# Fitting a nanobody to a peptidase S9 surface

How does a binder cover a surface where oily side chains sit beside positively charged ones? Hydrophobic groups favor burial, while lysines and arginines need water or polar partners. This is the problem posed by our target, a peptidase S9 prolyl oligopeptidase catalytic domain-containing protein from a Gammaproteobacteria bacterium. All structures here are computer models, and every effect on binding is predicted from them, not measured.

Target sequence: MIVVSAANSGNDANVLDRREPLAVLAAHNVLQRYRIDPSRVYVGGFSGGSRVALRLALGYPDLFHAALLNAGSDPIGDAQIPLPPVPLFHQFQESTRLVYLTGKNDNEHLDQDARSRRSMQDWCVFDVAIKTMPWIGHEAADPTEFDRALTALTGDRREADKLGGCRAHIETQLAAQLREVEDLIANNKSEQARAALSKIDARYGGLAAPRSIELAEKIDPADAGRRARRD

Starting nanobody: QVQLQESGGGLVQAGGSLRLSCAASGSTFSKNYVTWYRQAPGKQREWVATMLPDGFTDYASSVEGRFTLSRDNAKNTVYLQMNSLKPEDTAVYYCNLKKGSKDYWGQGTQVTVSS

A model of the two together, with the target as the first chain:
């Protein structure tokens, strides 16, 4: 097992500008130097680093196949963490494991985890495990609790028979909402179309691409012209 | 006032099964953490299993695969099904309910596993 931590990735680093790129680069460098099983590359962190780990697992499911979320998590979708495009999100649902690891006395982060897990259920993410630390609060896992969490990360994937039906329901709802925007555009209701499309983008993120982008251009041809002149 | 009552302990041969119960009054299990601990004579209290408010469960490595938590909301009772019992499982078993930052304990129930 190789453990990698990127330099200059402390709590002062911006999540999107520094901590995520540094983690991806570090994984890439290890893969270049060592014979690594690509299906056994994992990401983890504590507190703020755990929130970064969740974002990495969601955004790069072709690189990171499990996330250890030690005392830090967020909901996905619904303008929280944007969902990636369909091919990547399908891979996340099918092959990524999430392990939540939070101290029993860490009420704030237990509440965050509950909201995060609710969003996983809402978005058909079923390969979720919880490991408790029965005696501690907001602390990084000790070696014993870390070993239990690592075993959960590398264990057999739970079968999700309900994934197909759950996913189909979400995709049917998205398609219907996009058709509503198309109808509003066809009836010259640009303000209503823009509002409806903004709600779609906030909820679905990258799942709505590229169609949501195409519809945005149809709604505001004059705005697209103004943007082009500015460039 | 929150009160917990454990029951279902007893003497059983190795390989046997028991089902422990923890009944609560003054609070509900569906909103709170429920944990089973055990303590053998001369040993420290050991964590056994936890059920989270949303129904997720976690188990100590020594009991995983053999013990199962469940909840009956109508009876406000949590169960610990213990299968494939070993002499090492001999202990007093305690139910704990965590409500916010407060912990509530039952009196315990004795489990004895003979070889």
């Amino acid at each position: 097992m190789i453990v990698v931590s990127a330099a200059n990735s402390g709590n002062d680093a911006n999540v999107l500008d520094r901590r995520e790129p540094l983690a991806v680069l570090a994984a890439h460098n290890v893969l270049q130097r060592y014979r690594i099983d690509p299906s056994r590359v994992y990401v983890g962190g504590f507190s703020g680093g755990s929130r970064v780990a969740l974002r990495l697992a969601l955004g790069y499911p072709d690189l990171f196949h499990a996330a250890l979320l030690n005392a830090g998590s967020d909901p996905i979708g619904d303008a929280q963490i944007p969902l990636p495009p369909v091919p990547l999100f399908h891979q996340f649902q099918e092959s990524t494991r999430l392990v939540y690891l939070t101290g029993k006395n860490d009420n704030e982060h237990l509440d965050q985890d509950a909201r995060s897990r609710r969003s996983m259920q809402d978005w058909c993410v079923f390969d979720v495990a919880i490991k408790t630390m029965p005696w501690i609060g907001h602390e990084a896992a000790d070696p014993t609790e870390f070993d239990r969490a690592l075993t959960a990360l590398t264990g057999d994937r739970r079968e999700a028979d309900k994934l197909g039906g759950c996913r189909a329901h979400i995709e049917t709802q998205l398609a219907a909402q996009l058709r509503e925007v198309e109808d509003l555009i066809a009836n010259n209701k640009s303000e209503q179309a823009r509002a409806a499309l903004s709600k779609i983008d906030a909820r679905y993120g990258g799942l709505a691409a590229p169609r949501s982008i195409e519809l945005a251009e149809k709604i505001d041809p004059a705005d697209a012209g103004r943007r082009a002149r500015r460039d | 006032q929150v009160q917990l009552q454990e029951s279902g302990g007893g003497l059983v041969q190795a390989g046997g099964s028991l089902r422990l119960s923890c009944a609560a009054s003054g609070s509900t299990f569906s909103k709170n953490y429920v944990t089973w601990y055990r303590q053998a004579p001369g040993k420290q209290r050991e964590w056994v299993a936890t059920m989270l408010p949303d129904g997720f469960t976690d188990y100590a490595s020594s009991v995983e695969g053999r013990f199962t938590l469940s909840r009956d909301n109508a009876k406000n009772t949590v169960y610990l099904q213990m299968n494939s019992l070993k002499p090492e499982d001999t202990a007093v078993y305690y139910c704990n309910l965590k409500k916010g930052s407060k912990d509530y304990w039952g009196q315990g129930t004795q489990v004895t596993v003979s070889s």

Residues are numbered sequentially along each chain, not by an antibody scheme. Each trial makes replacements in the working design, the best nanobody so far.

## Trial 1: L52K

Problem: The binder's L52, in CDR2, packs against I130 on a target strand. What happens if it becomes lysine?

Solution: The variant scores far below the working design and has no reliable pose. Lysine probably brings an unwelcome charge to a hydrophobic contact, close to the target's positive R117.

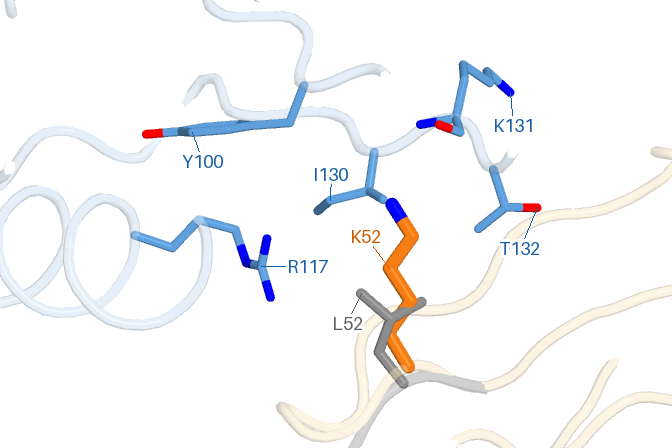
L52K, overlaid on the earlier pose, with the old side chain gray, the new one orange, and target residues including R117 and I130 blue. The close-ups each come from a single predicted structure, whose polar contacts are dashed; the text follows the consensus of the predictions, so the two can differ.

## Trial 2: L52I

Problem: L52I offers the target's I130 an isomer of the leucine it now touches. Does moving a branch matter?

Solution: This scores above the working design, and we keep it. I52 still packs on I130, while the binder's S101 gains a hydrogen bond to the target's N107. Isoleucine may fit the strand better while preserving the hydrophobic contact.

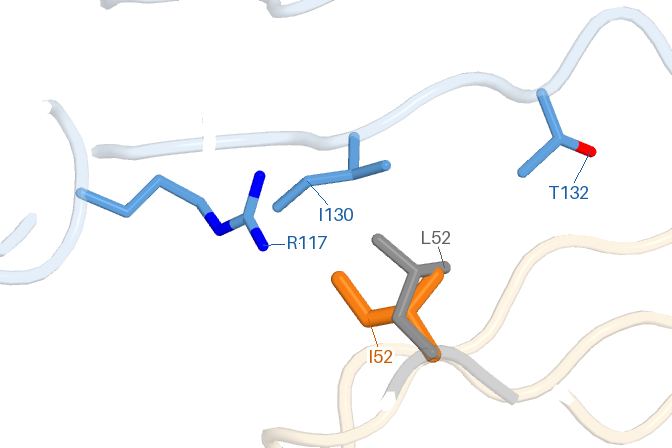
L52I beside the target's R117, I130 and T132.

## Trial 3: Y33V

Problem: In CDR1, the binder's Y33 rests on L110 of a target helix. How does valine fare here?

Solution: It scores far below the working design, with no dependable placement on the target. Valine is hydrophobic but may be too short to fill the ring's space.

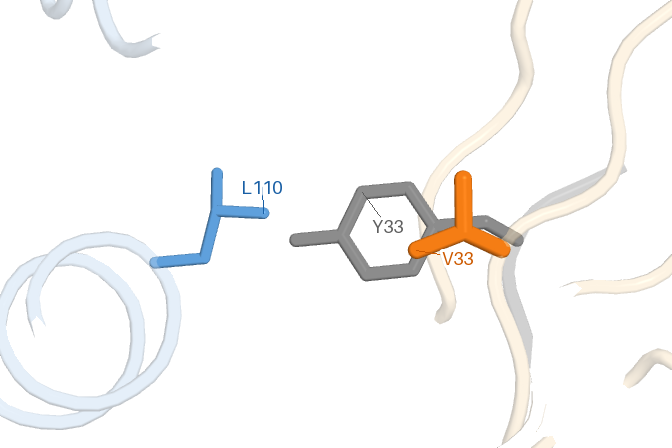
Y33V with the target's L110.

## Trial 4: D58Y and K98N

Problem: The binder's D58, in CDR2, forms salt bridges with the target's K131 and R148 and hydrogen bonds to T132. K98, in CDR3, packs on the target's K104 and hydrogen bonds to its backbone and to N107. What do tyrosine at 58 and asparagine at 98 do?

Solution: The pair scores far below the working design, and the complex becomes uncertain. Lost charge at 58, lost reach at 98, or both could be responsible.

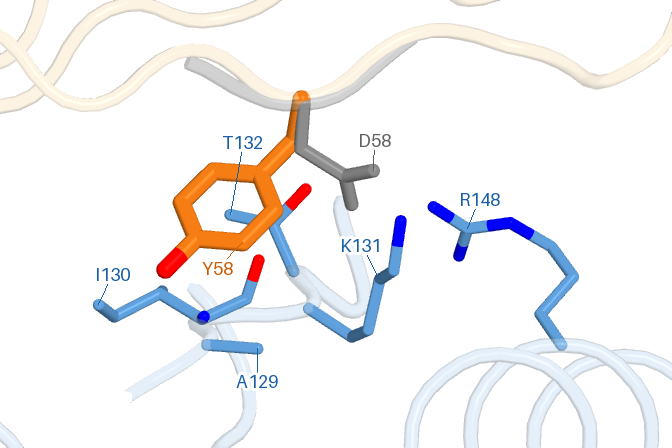
D58Y laid onto the earlier pose, near the target's K131, T132 and R148.

## Trial 5: Y33F and D58F

Problem: The binder's Y33 touches the target's L110, and D58 pairs with K131 and R148. What if both become phenylalanine?

Solution: No trustworthy pose emerges from a variant that scores far below the working design. Removing two salt bridges seems more drastic than removing a hydroxyl, but this trial cannot separate the effects.

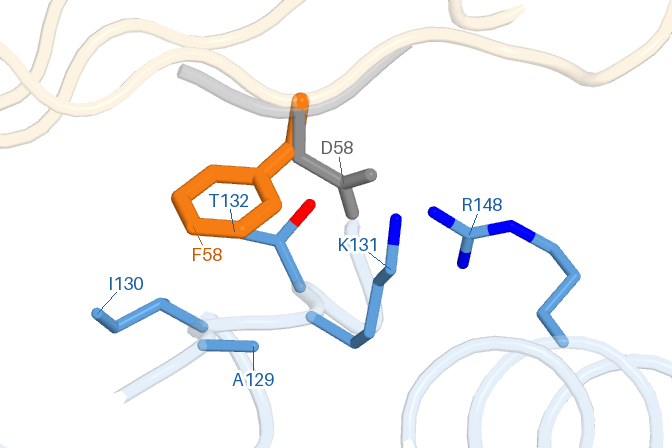
D58F superimposed on the earlier pose, with the target's K131, T132 and R148.

## Trial 6: K98L

Problem: The binder's K98 both packs and hydrogen bonds at the target's K104, and it also reaches N107. How does leucine compare?

Solution: Leucine scores far below lysine, leaving the binding mode unresolved. It offers carbon for packing but no side-chain hydrogen bonds, so lysine's long reach and polar tip probably matter.

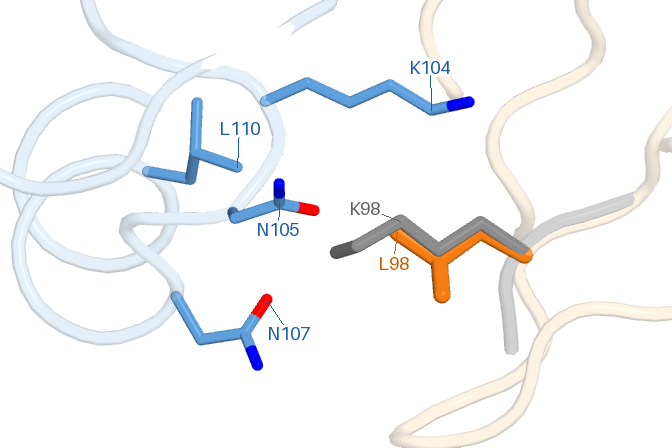
K98L placed on the earlier pose, beside the target's K104, N107 and L110.

## Trial 7: F56D and D58F

Problem: In CDR2, the binder's F56 covers the target's V128 and I130, while D58 meets K131 and R148. What if ring and acid trade places?

Solution: The swap scores far below the working design and yields no credible complex. The net charge is unchanged, which suggests that position matters: the acid would now face hydrophobic residues, and the ring positive ones.

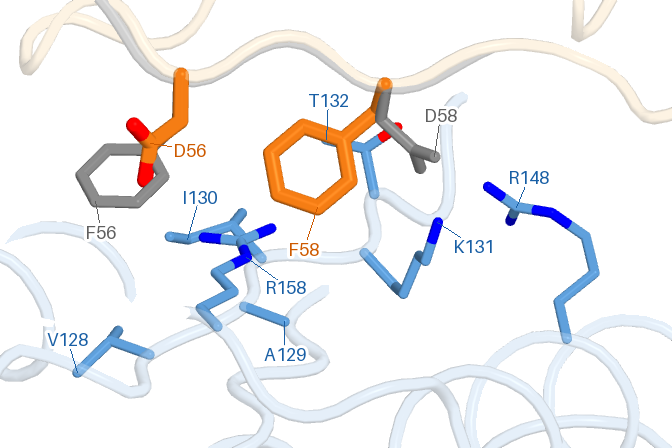
D58F and F56D overlaid on the earlier pose, near the target's V128, I130, K131 and R148.

## Trial 8: F56Y and D58N

Problem: F56Y adds a hydroxyl to the binder's ring over the target's V128 and I130. D58N turns the acid facing K131 and R148 into an amide. How do these close analogues fare?

Solution: Together they score far below the working design, and the pose is in doubt. Asparagine keeps aspartate's shape but cannot form salt bridges, a plausible cause, although the tyrosine may contribute.

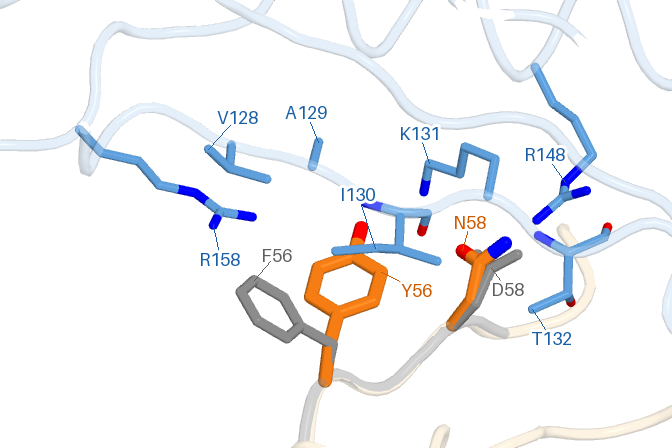
D58N and F56Y on the earlier pose, with the target's V128, I130, K131 and R148.

## Trial 9: S101K

Problem: The binder's S101, in CDR3, hydrogen bonds to N107 on a target helix. What does lysine change?

Solution: The variant scores about level with the working design, so serine stays. K101 only grazes N107, suggesting that the serine's hydrogen bond contributes little.

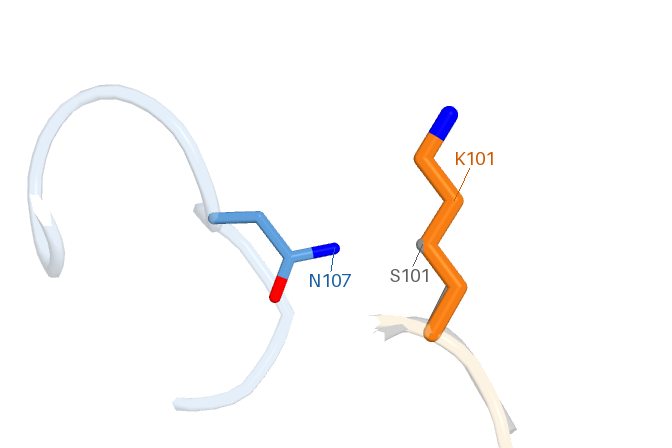
S101K next to the target's N107.

## Trial 10: D58H

Problem: Here the only replacement is D58H, at the binder's link to the target's K131, T132 and R148. What does a polar ring do there?

Solution: Histidine scores far below aspartate, with no convincing pose. This time position 58 alone accounts for the drop. Bulkier and lacking the negative charge, histidine probably cannot satisfy the two positive neighbors.

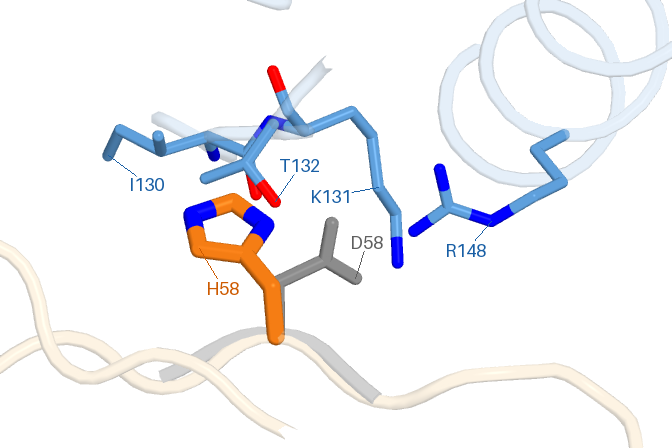
D58H laid onto the earlier pose, among the target's I130, K131, T132 and R148.

## Trial 11: D58T and Y59F

Problem: The binder's D58 bridges the target's K131 and R148, while neighboring Y59 only brushes R148. What follows from threonine at 58 and phenylalanine at 59?

Solution: This combination scores far below the working design and cannot be placed reliably. Threonine is small and polar but uncharged, so the missing acid is again the likely cause. Y59F cannot be judged separately.

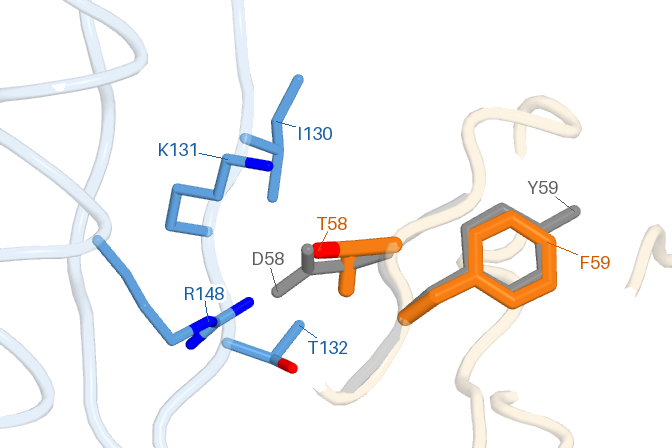
D58T and Y59F superimposed on the earlier pose, near the target's K131, T132 and R148.

## Trial 12: Y33W

Problem: The binder's Y33 lies against the target's L110. What happens with tryptophan's double ring?

Solution: Tryptophan scores above tyrosine and joins the working design. W33 packs on both L110 and the target's K104, and the binder's W47 and D58 gain packing on T132. The broader ring appears to span helix and loop, consistent with the poor showing of little valine.

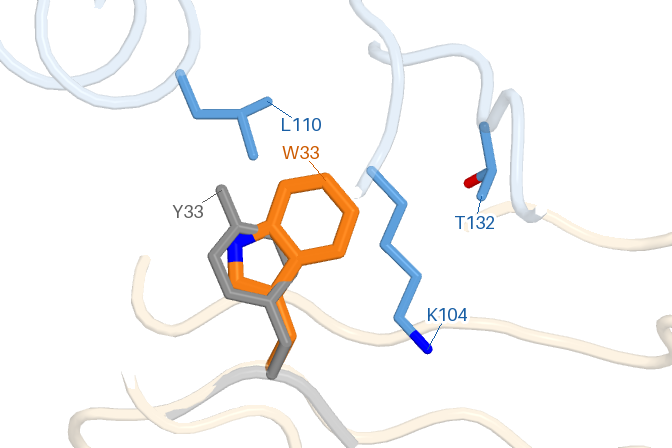
Y33W with the target's K104, L110 and T132.

## Trial 13: I52V and D58N

Problem: I52V trims a carbon from the binder's contact with the target's I130. D58N neutralizes the residue that packs and bonds at K131 and T132 and pairs with R148. What is the result with W33 in place?

Solution: The variant scores far below the working design, without a well-defined pose. Every variant lacking D58 has done likewise, so the valine's own effect remains unknown.

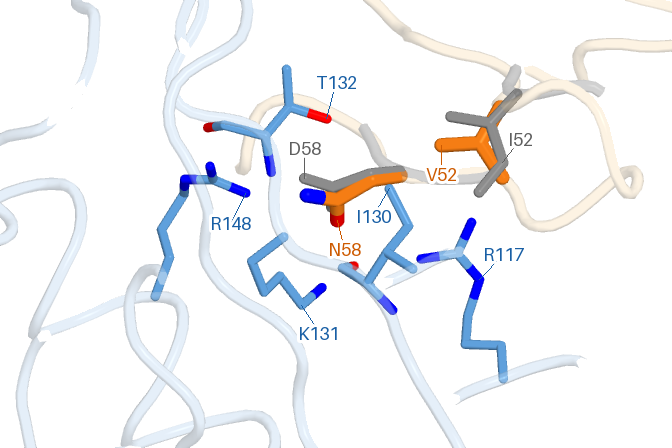
D58N and I52V overlaid on the earlier pose, with the target's R117, I130, K131 and R148.

## Trial 14: F56L and T57E

Problem: The binder's F56 now packs on the target's R117, V128 and I130, while T57 hardly reaches I130. How do leucine at 56 and glutamate at 57 fare?

Solution: The pair scores above the working design, and both are carried forward. L56 gives up R117 and packs along V128, A129 and I130, whereas E57 still only skims I130. The binder's T50 gains a hydrogen bond to the target's T132, and D58 loses its packing there. Leucine may follow the strand better, or glutamate may suit the positive surroundings; neither is tested alone.

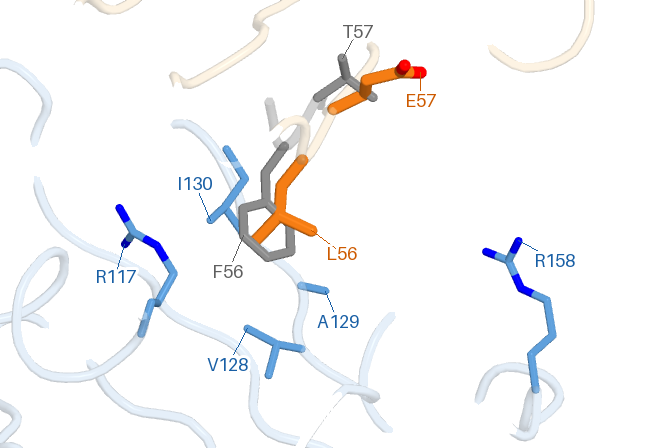
F56L and T57E near the target's R117, V128, A129 and I130.

## Trial 15: Y59D

Problem: The binder's Y59 now hydrogen bonds through its backbone to the target's R148. What does an acidic side chain do here?

Solution: Y59D scores below the working design, so tyrosine stays. The backbone bond survives, but no salt bridge appears. The binder's R45 loses its packing on the target's W135, and T50 its hydrogen bond to T132, while D58 regains packing on T132. The interface may shift subtly, though the contacts do not show why.

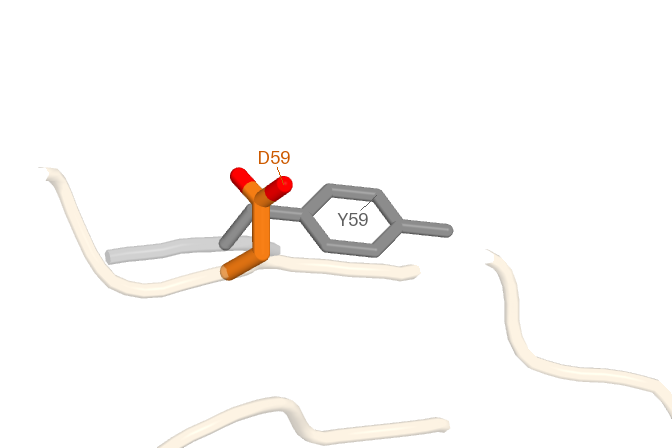
Y59D, with no target residue close enough to be drawn.

## The resulting design

The best design comes from trial 14 and carries Y33W, L52I, F56L and T57E. It scores far above the starting nanobody, and its interface is predicted with confidence.

Final nanobody: QVQLQESGGGLVQAGGSLRLSCAASGSTFSKNWVTWYRQAPGKQREWVATMIPDGLEDYASSVEGRFTLSRDNAKNTVYLQMNSLKPEDTAVYYCNLKKGSKDYWGQGTQVTVSS

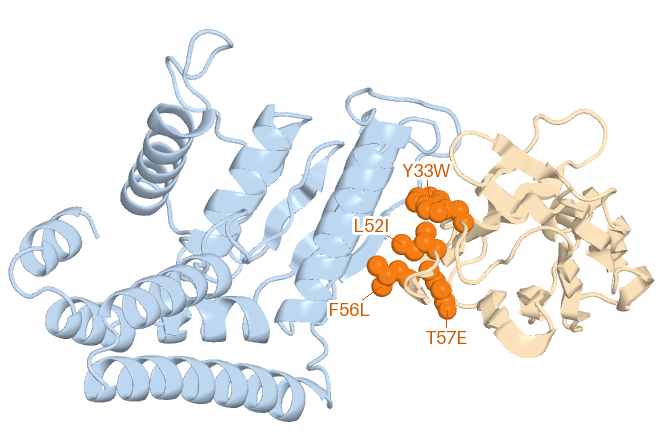
The final complex, with the target pale blue, the binder pale orange and the side chains that differ from the start as orange spheres.

## What does this target want?

The predictions favor a precisely placed acid: the binder's D58, joining the target's K131, T132 and R148. They also favor a large aromatic at binder position 33, against the target's K104 and L110, and a long, polar-tipped lysine at 98, reaching K104 and N107. Along the target's strand from V128 to I130, they prefer branched hydrophobic side chains: isoleucine at binder position 52 and leucine at 56, the latter tested only alongside E57.

Other modelled contacts go untested. The binder's Y37, N96 and D103 give the target's K104 polar partners, D54 pairs with R117, and the framework's Y37, R45 and W47 cover the loop bearing P134 and W135.

In the binder, the predictions argue against removing the acid at 58, putting a positive charge at 52, shrinking 33 to valine, or placing leucine at 98 or aspartate at 59. They favor oily groups against oily surface, and charges where they can meet a partner.